Designing a minibinder for a putative 3-methyladenine DNA glycosylase

The target is a putative 3-methyladenine DNA glycosylase from Synechococcales.

Target sequence: MAPDLIGCLLIKQQPNHKPLWGVIVETEAYSESEPACHGYKKRTPKNETLFGPPGRFYIYLCYGMYYCVNVVTDKANWANGVLLRSIALPNEDERIASGPGLLAKRFGFNLEHDKYLITAEKMFWLAESTSAIKMKEVINTTRVGVSKAKDLPWRWYLQNSRSVSKRAKGDRCPPISQAWKPTLKES

Starting binder: SKMRKLIRELKKAYKKYKGNREKVQAGITVIAYDELRRSGSKDFIKDFDRIYDALMEEFEKLLS

Predicted structure:
Amino acid sequence: MAPDLIGCLLIKQQPNHKPLWGVIVETEAYSESEPACHGYKKRTPKNETLFGPPGRFYIYLCYGMYYCVNVVTDKANWANGVLLRSIALPNEDERIASGPGLLAKRFGFNLEHDKYLITAEKMFWLAESTSAIKMKEVINTTRVGVSKAKDLPWRWYLQNSRSVSKRAKGDRCPPISQAWKPTLKES
Amino acid sequence: SKMRKLIRELKKAYKKYKGNREKVQAGITVIAYDELRRSGSKDFIKDFDRIYDALMEEFEKLLS
Repeated sequence: MAPDLIGCLLIKQQPNHKPLWGVIVETEAYSESEPACHGYKKRTPKNETLFGPPGRFYIYLCYGMYYCVNVVTDKANWANGVLLRSIALPNEDERIASGPGLLAKRFGFNLEHDKYLITAEKMFWLAESTSAIKMKEVINTTRVGVSKAKDLPWRWYLQNSRSVSKRAKGDRCPPISQAWKPTLKES
Repeated sequence: SKMRKLIRELKKAYKKYKGNREKVQAGITVIAYDELRRSGSKDFIKDFDRIYDALMEEFEKLLS
């Protein structure tokens, strides 16, 4: 689920272009059983995708300012999802996709991609990393920017990535020379 | 050789999708990714680019 996506690749396919790669380094989980979820106690046309089949994107425009990209999880008729919060791109500024709005902008997500099946035959898909990400390097903490259910530890991020949007209290950003890099090299 | 195997997989994708550029290009991405996952790569991005470019060149030959 949300922590299992840390280290996975987000891949954008487009005609006549090389695919764009990014490593997911920060995620959040949401469940219809808690009040911070869009599907909490209410199923609407705006959140219908969140109740749909798993393995699809759920995308919404946050406060008219930026898109948030979610992966629908679990089974149909349950509102469960994973928000993608930060992605590290190997040949770009380390902060280019640090935060849900910035990653959506860098990959060109918009509302047209809502409900899209996450598959290589569509524009966007997910792939497992070919390099080991050590699970002990993943921090579990509280979610960013929620006004309800603030105590739920349903945010995960790769500790040594400088691409993470917000770090837990007391967790210092690593210096550039010691930071994990999204080159996906074998150790 | 390894490239000969990958070209055979490209030709299967080409036939399956009747040469549709977008679908075959997505197939090439999957072929390159799967090969590097199976074989293990010291530099995944560099090796992916090398394989992808080679298969795209072969795809252009099929289109001509």

All structures and binding changes here are computed rather than measured, reflecting how a structure-predicting model rates each variant's interface.

1. What happens if the binder takes Gln25His, Gly40Ser and Phe44Met together? Gln25 hydrogen-bonds to the backbone of target Asn16, Gly40 has no steady partner, and Phe44 rests on target Leu9, Trp21, Thr130 and Leu184. Prediction: this candidate is less likely to bind, by the model. It cannot be placed reliably on the target, and no single substitution can be blamed. The starting design remains the current lead.

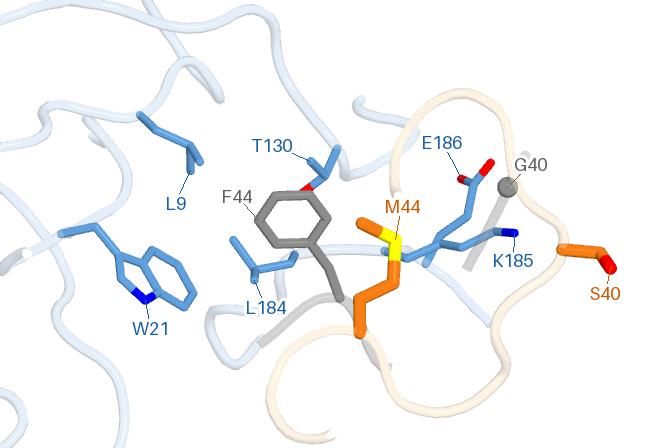
Phe44Met and Gly40Ser near target Leu9, Trp21, Thr130 and Leu184, with old side chains gray, new ones orange and target residues blue. Dashes in these pictures mark polar contacts in a single prediction; the description keeps to bonds found in a majority of the models.

2. How does the binder fare with Val30Asn, Tyr33Phe and Phe44Tyr? In helix 2, Val30 lies against target Trp125, while Tyr33 touches target Ala127 and hydrogen-bonds to the Glu128 backbone; Phe44 sits in helix 3. Prediction: the trio stabilizes the complex and becomes the current lead. Asn30 adds a hydrogen bond to Trp125, Phe33 settles against target Leu9, Ile11 and Trp21, and Tyr44 meets Trp21 and Thr130. Binder Arg37 trades its salt bridge with Glu128 for a bond to that residue's backbone. Phenylalanine plausibly suits its nonpolar surroundings, but the credit cannot be divided.

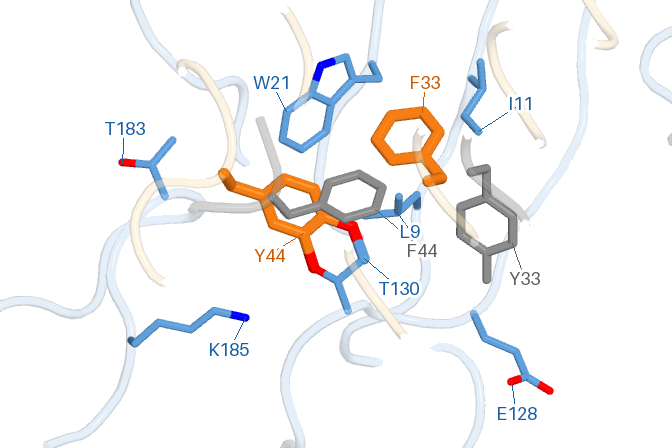
Phe44Tyr and Tyr33Phe with target Leu9, Ile11, Trp21, Glu128 and Thr130.

3. Does Leu36Lys matter, when binder Leu36 only grazes target Thr130? Prediction: the candidate is expected to be a much weaker binder and is dropped. No dependable bound arrangement emerges. So faint a contact does not explain the loss; perhaps leucine supports the binder's own helix packing.

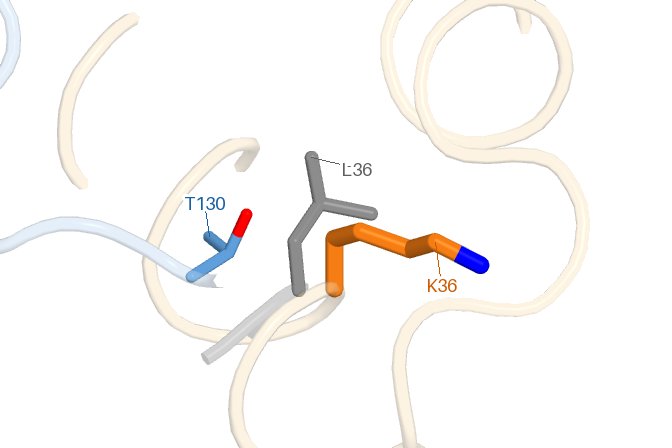
Leu36Lys beside target Thr130.

4. What does Glu22Leu do in helix 2, where the binder's glutamate brushes target Gln13 and Pro15? Prediction: the candidate binds better and takes over as the current lead. Leu22 nestles against target Gln13, Gln14 and Pro15, and binder Gln25 gains hydrogen bonds to the backbone of target Asn16 and His17. A nonpolar side chain probably covers this uncharged loop surface more readily than a carboxylate, which is costly to strip of water.

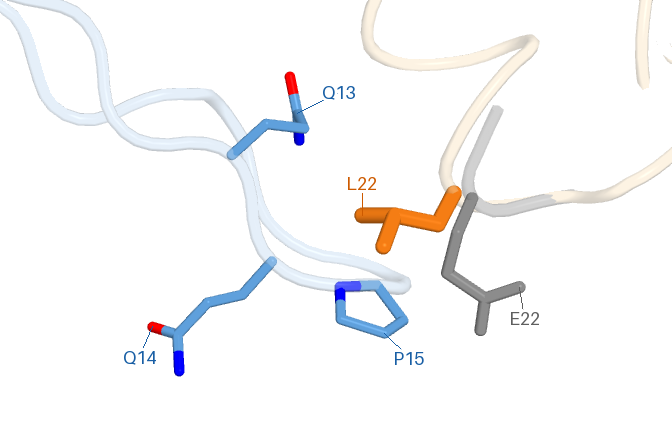
Glu22Leu with target Gln13, Gln14 and Pro15.

5. Binder Asp43, in a loop, lightly touches target Thr183 and Leu184, so what follows from Asp43Glu? Prediction: the candidate is about level by the score, and the current lead stays. Glu43 just reaches Leu184. Lengthening a side chain at the rim while keeping its charge seems to matter little.

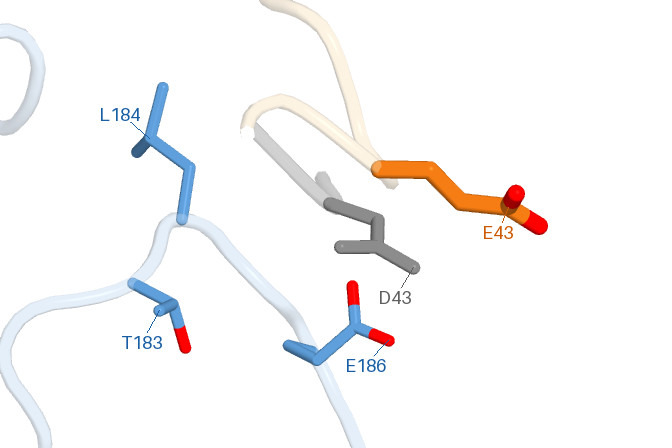
Asp43Glu near target Thr183, Leu184 and Glu186.

6. What is the effect of Phe33Pro, at the binder position resting on target Leu9, Ile11 and Trp21? Prediction: it greatly destabilizes the complex and is rejected. The model finds no convincing placement for the binder. Proline removes the aromatic ring and lacks the backbone NH that a helix relies on, so both packing and helix 2 may suffer.

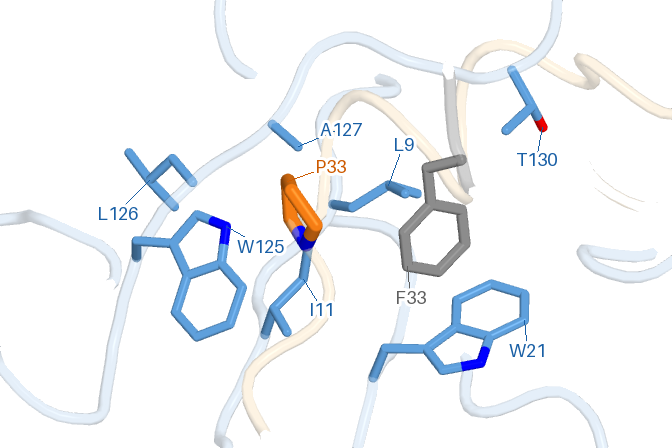
Phe33Pro, laid onto the earlier design's pose, with target Leu9, Ile11, Trp21 and Trp125.

7. How do Arg37Lys, Gly40Ala and Lys42Arg act together? Binder Arg37 lies along target Glu128, Ser129 and Thr130, hydrogen-bonding to the backbone of the first two. Gly40 skims target Lys185, and Lys42 skims Thr183 through Lys185. Prediction: binding is far worse, so none is kept. Lys37 forms a salt bridge with Glu128 but loses both backbone bonds, while Ala40 and Arg42 make little or no contact. Arginine's broad hydrogen-bonding tip may matter more than charge alone, although the substitutions are not separated.

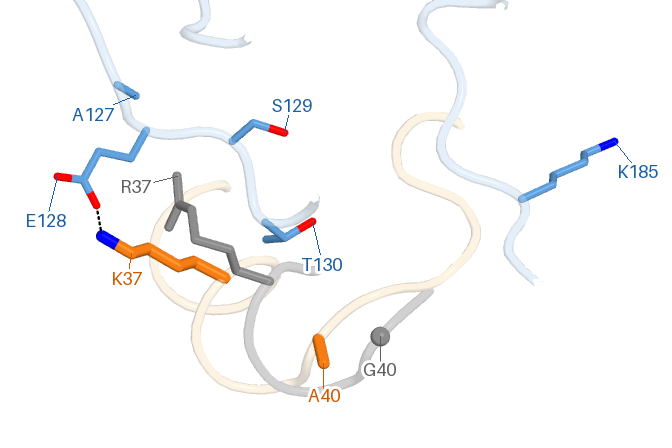
Arg37Lys and Gly40Ala with target Glu128, Ser129, Thr130 and Lys185.

8. What about Tyr44Ile? Binder Tyr44 now leans on target Thr130 and Thr183 and shares a backbone-to-backbone hydrogen bond with Thr183. Prediction: this candidate is superior by the score and becomes the current lead. Ile44 gives up those contacts for target Trp21; elsewhere, binder Leu22 exchanges target Gln14 for Met123, and binder Asp49 packs against target Lys18. A compact hydrocarbon side chain may fit the tryptophan ring better than tyrosine does.

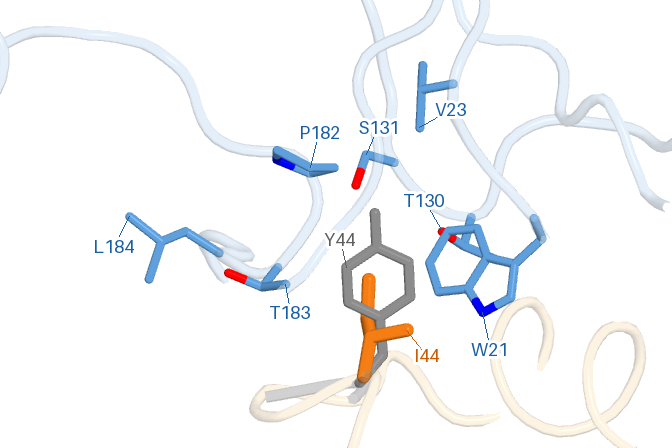
Tyr44Ile with target Trp21, Thr130 and Thr183.

9. Where do Ala26Arg, Ile44Tyr and Ile45Val take the binder? Ala26 sits against target Gln13, Ala120 and Trp125, Ile44 against Trp21, and Ile45 against Pro90 and Thr183. Prediction: the candidate is far less likely to bind, by the model, and is set aside. Arg26 bonds to the backbone of target Gln13 and Lys122, Tyr44 spreads over more of the target, and Val45 keeps only Pro90. Binder Leu22, Gln25 and Phe33 each lose a contact. Added bulk may shift helix 2, but the cause is not isolated.

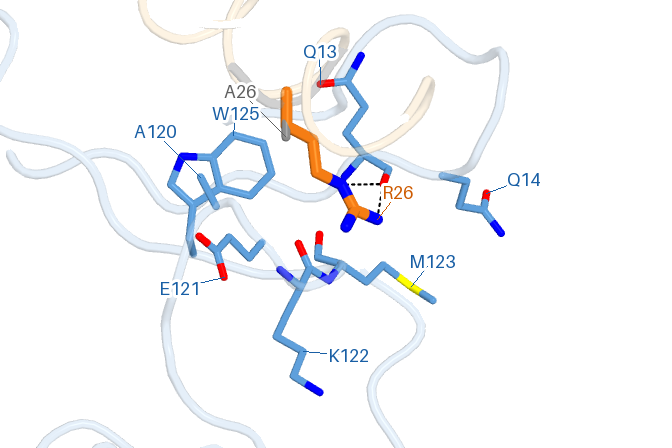
Ala26Arg with target Gln13, Ala120, Lys122 and Trp125.

10. In helix 1, binder Tyr17 lies against target Glu121, so what does Tyr17Arg bring? Prediction: a much weaker binder is expected, and the current lead stands. Arg17 does form a salt bridge with Glu121, but binder Leu22 loses target Met123. An exposed charge pair may be a poor replacement for the ring's packing.

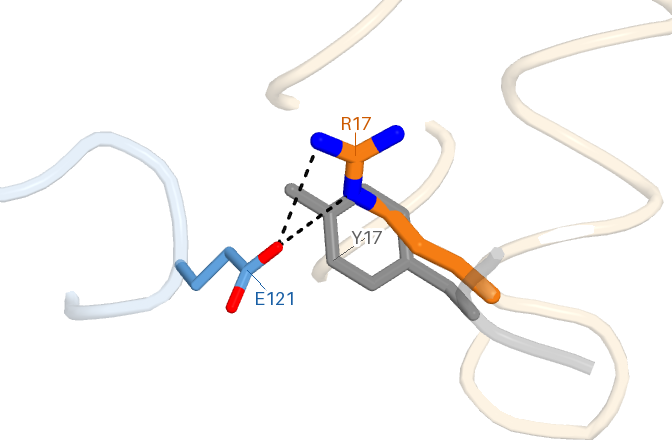
Tyr17Arg beside target Glu121.

11. What does Ala26Arg do alone, at the binder site bordered by target Gln13, Ala120 and Trp125? Prediction: it destabilizes the complex, though less than the combination in candidate 9, and is not kept. Arg26 again bonds to the backbone of target Gln13 and Lys122, and binder Leu22, Gln25 and Phe33 lose the same contacts. The long side chain probably makes its own bonds at its neighbors' expense.

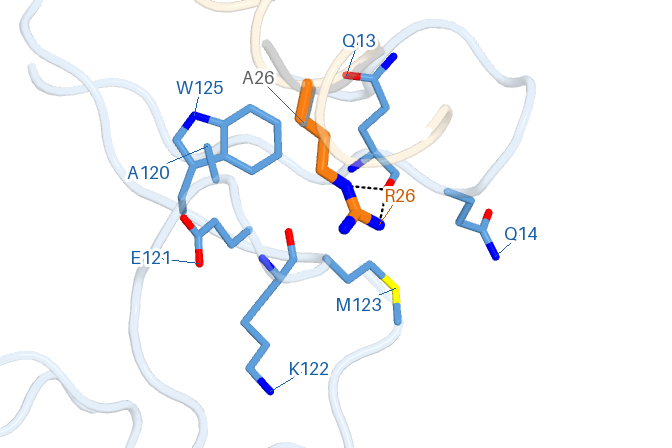
Ala26Arg alone, with target Gln13, Ala120, Lys122, Met123 and Trp125.

12. Does Gly40Glu change anything, given that this binder loop residue only skims target Lys185? Prediction: binding is essentially unchanged, and the current lead is retained. Glu40 remains at the fringe of Lys185 and forms no salt bridge, presumably leaving both charges in water.

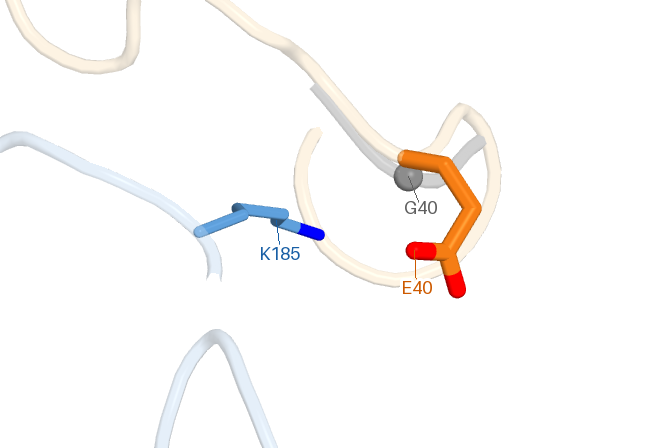
Gly40Glu near target Lys185.

13. What comes of Arg37Glu, where the binder's arginine runs along target Glu128 to Thr130 and bonds to that loop's backbone? Prediction: the candidate is far inferior by the score and is discarded. Glu37 makes only glancing contact with Ser129 and Thr130. A carboxylate cannot donate hydrogen bonds to backbone carbonyls and may be repelled by Glu128. As with lysine, losing the backbone bonds accompanies a large predicted decline.

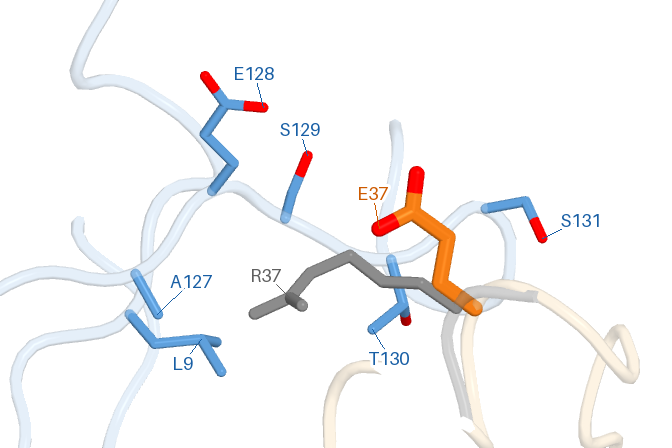
Arg37Glu with target Glu128, Ser129 and Thr130.

14. How does the binder respond to Tyr17Lys, Leu22Asn and Lys42Glu? Tyr17 rests on target Glu121, Leu22 covers Gln13, Pro15 and Met123, and Lys42 brushes Thr183 and Lys185. Prediction: together they sharply destabilize the complex, and none carries forward. All three new residues make only faint contact, and binder Thr29 loses its hydrogen bond to target Gln13. Lost packing at positions 17 and 22 is a plausible cause, consistent with candidates 10 and 4.

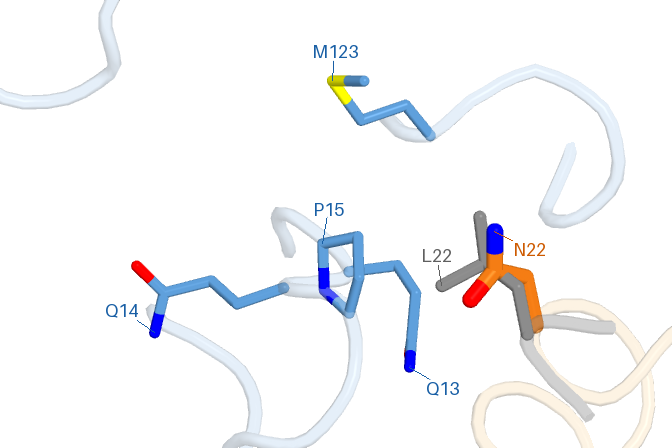
Leu22Asn with target Gln13, Pro15 and Met123.

15. What happens with Ala26His, which puts a ring where the binder's methyl group meets target Gln13, Ala120 and Trp125? Prediction: the candidate binds far worse, so alanine stays. His26 reaches target Glu121 and Lys122 and bonds to the Ala120 backbone, while binder Tyr17, Leu22 and Asp49 each lose a packing contact. As with arginine, extra bulk here appears to disturb the surrounding fit.

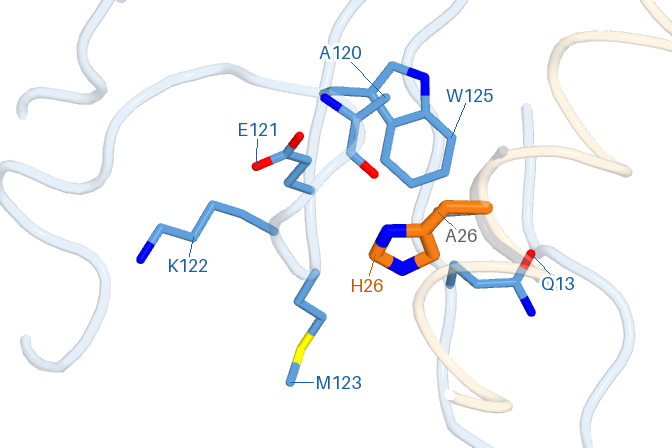
Ala26His with target Gln13, Ala120, Glu121, Lys122 and Trp125.

16. What does Tyr52Phe do in helix 3, where the binder's tyrosine lies over target Lys18 and Pro19? Prediction: the model makes this candidate less likely to bind, and it is not adopted. Phe52 keeps both partners, although binder Leu22 loses target Met123 and Ala26 loses Gln13. The local contacts do not explain why the hydroxyl matters.

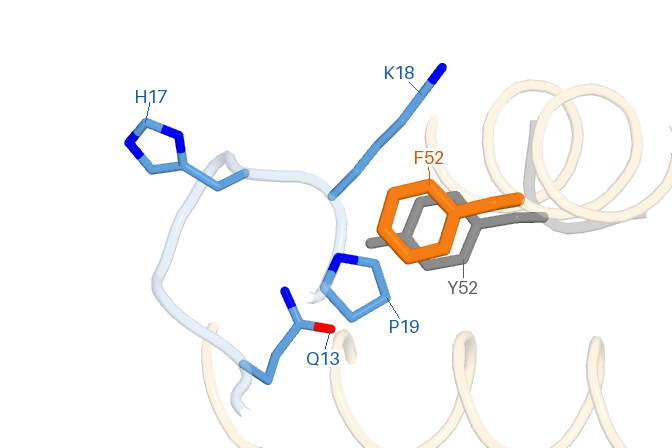
Tyr52Phe with target Lys18 and Pro19.

The best design overall is candidate 8, which differs from the start by Glu22Leu, Val30Asn, Tyr33Phe and Phe44Ile. It is predicted to bind far better than the starting design, with a confidently modelled interface.

Final binder: SKMRKLIRELKKAYKKYKGNRLKVQAGITNIAFDELRRSGSKDIIKDFDRIYDALMEEFEKLLS

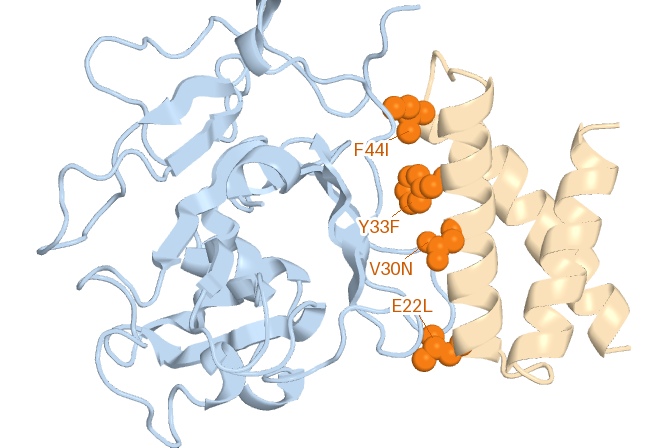
The final complex, with the target pale blue, the binder pale orange and side chains that differ from the start as orange spheres.

What does this target want from a binder? The predictions favor nonpolar packing at binder positions 22, 33 and 44: leucine on target Gln13, Pro15 and Met123, phenylalanine on Leu9, Ile11 and Trp21, and isoleucine on Trp21. They also favor a small residue at 26, arginine at 37 to grip the Glu128 and Ser129 backbone, tyrosine at 17 and 52, and leucine at 36.

Other binder contacts belong to the modelled interface without having been tested singly. Thr29 and Asn30 hydrogen-bond to target Gln13 and Trp125, Ile45 and Phe48 rest on target Pro90 and Pro19, and Asp49 and Asp53 pair with target Lys18. Binder loop positions 40 and 43 accept glutamate with no predicted gain.

The predictions argue against bulk at 26, proline at 33, lysine at 36, and trading ring packing or backbone hydrogen bonds for a salt bridge. An added contact appears worthwhile only when the surrounding fit survives it.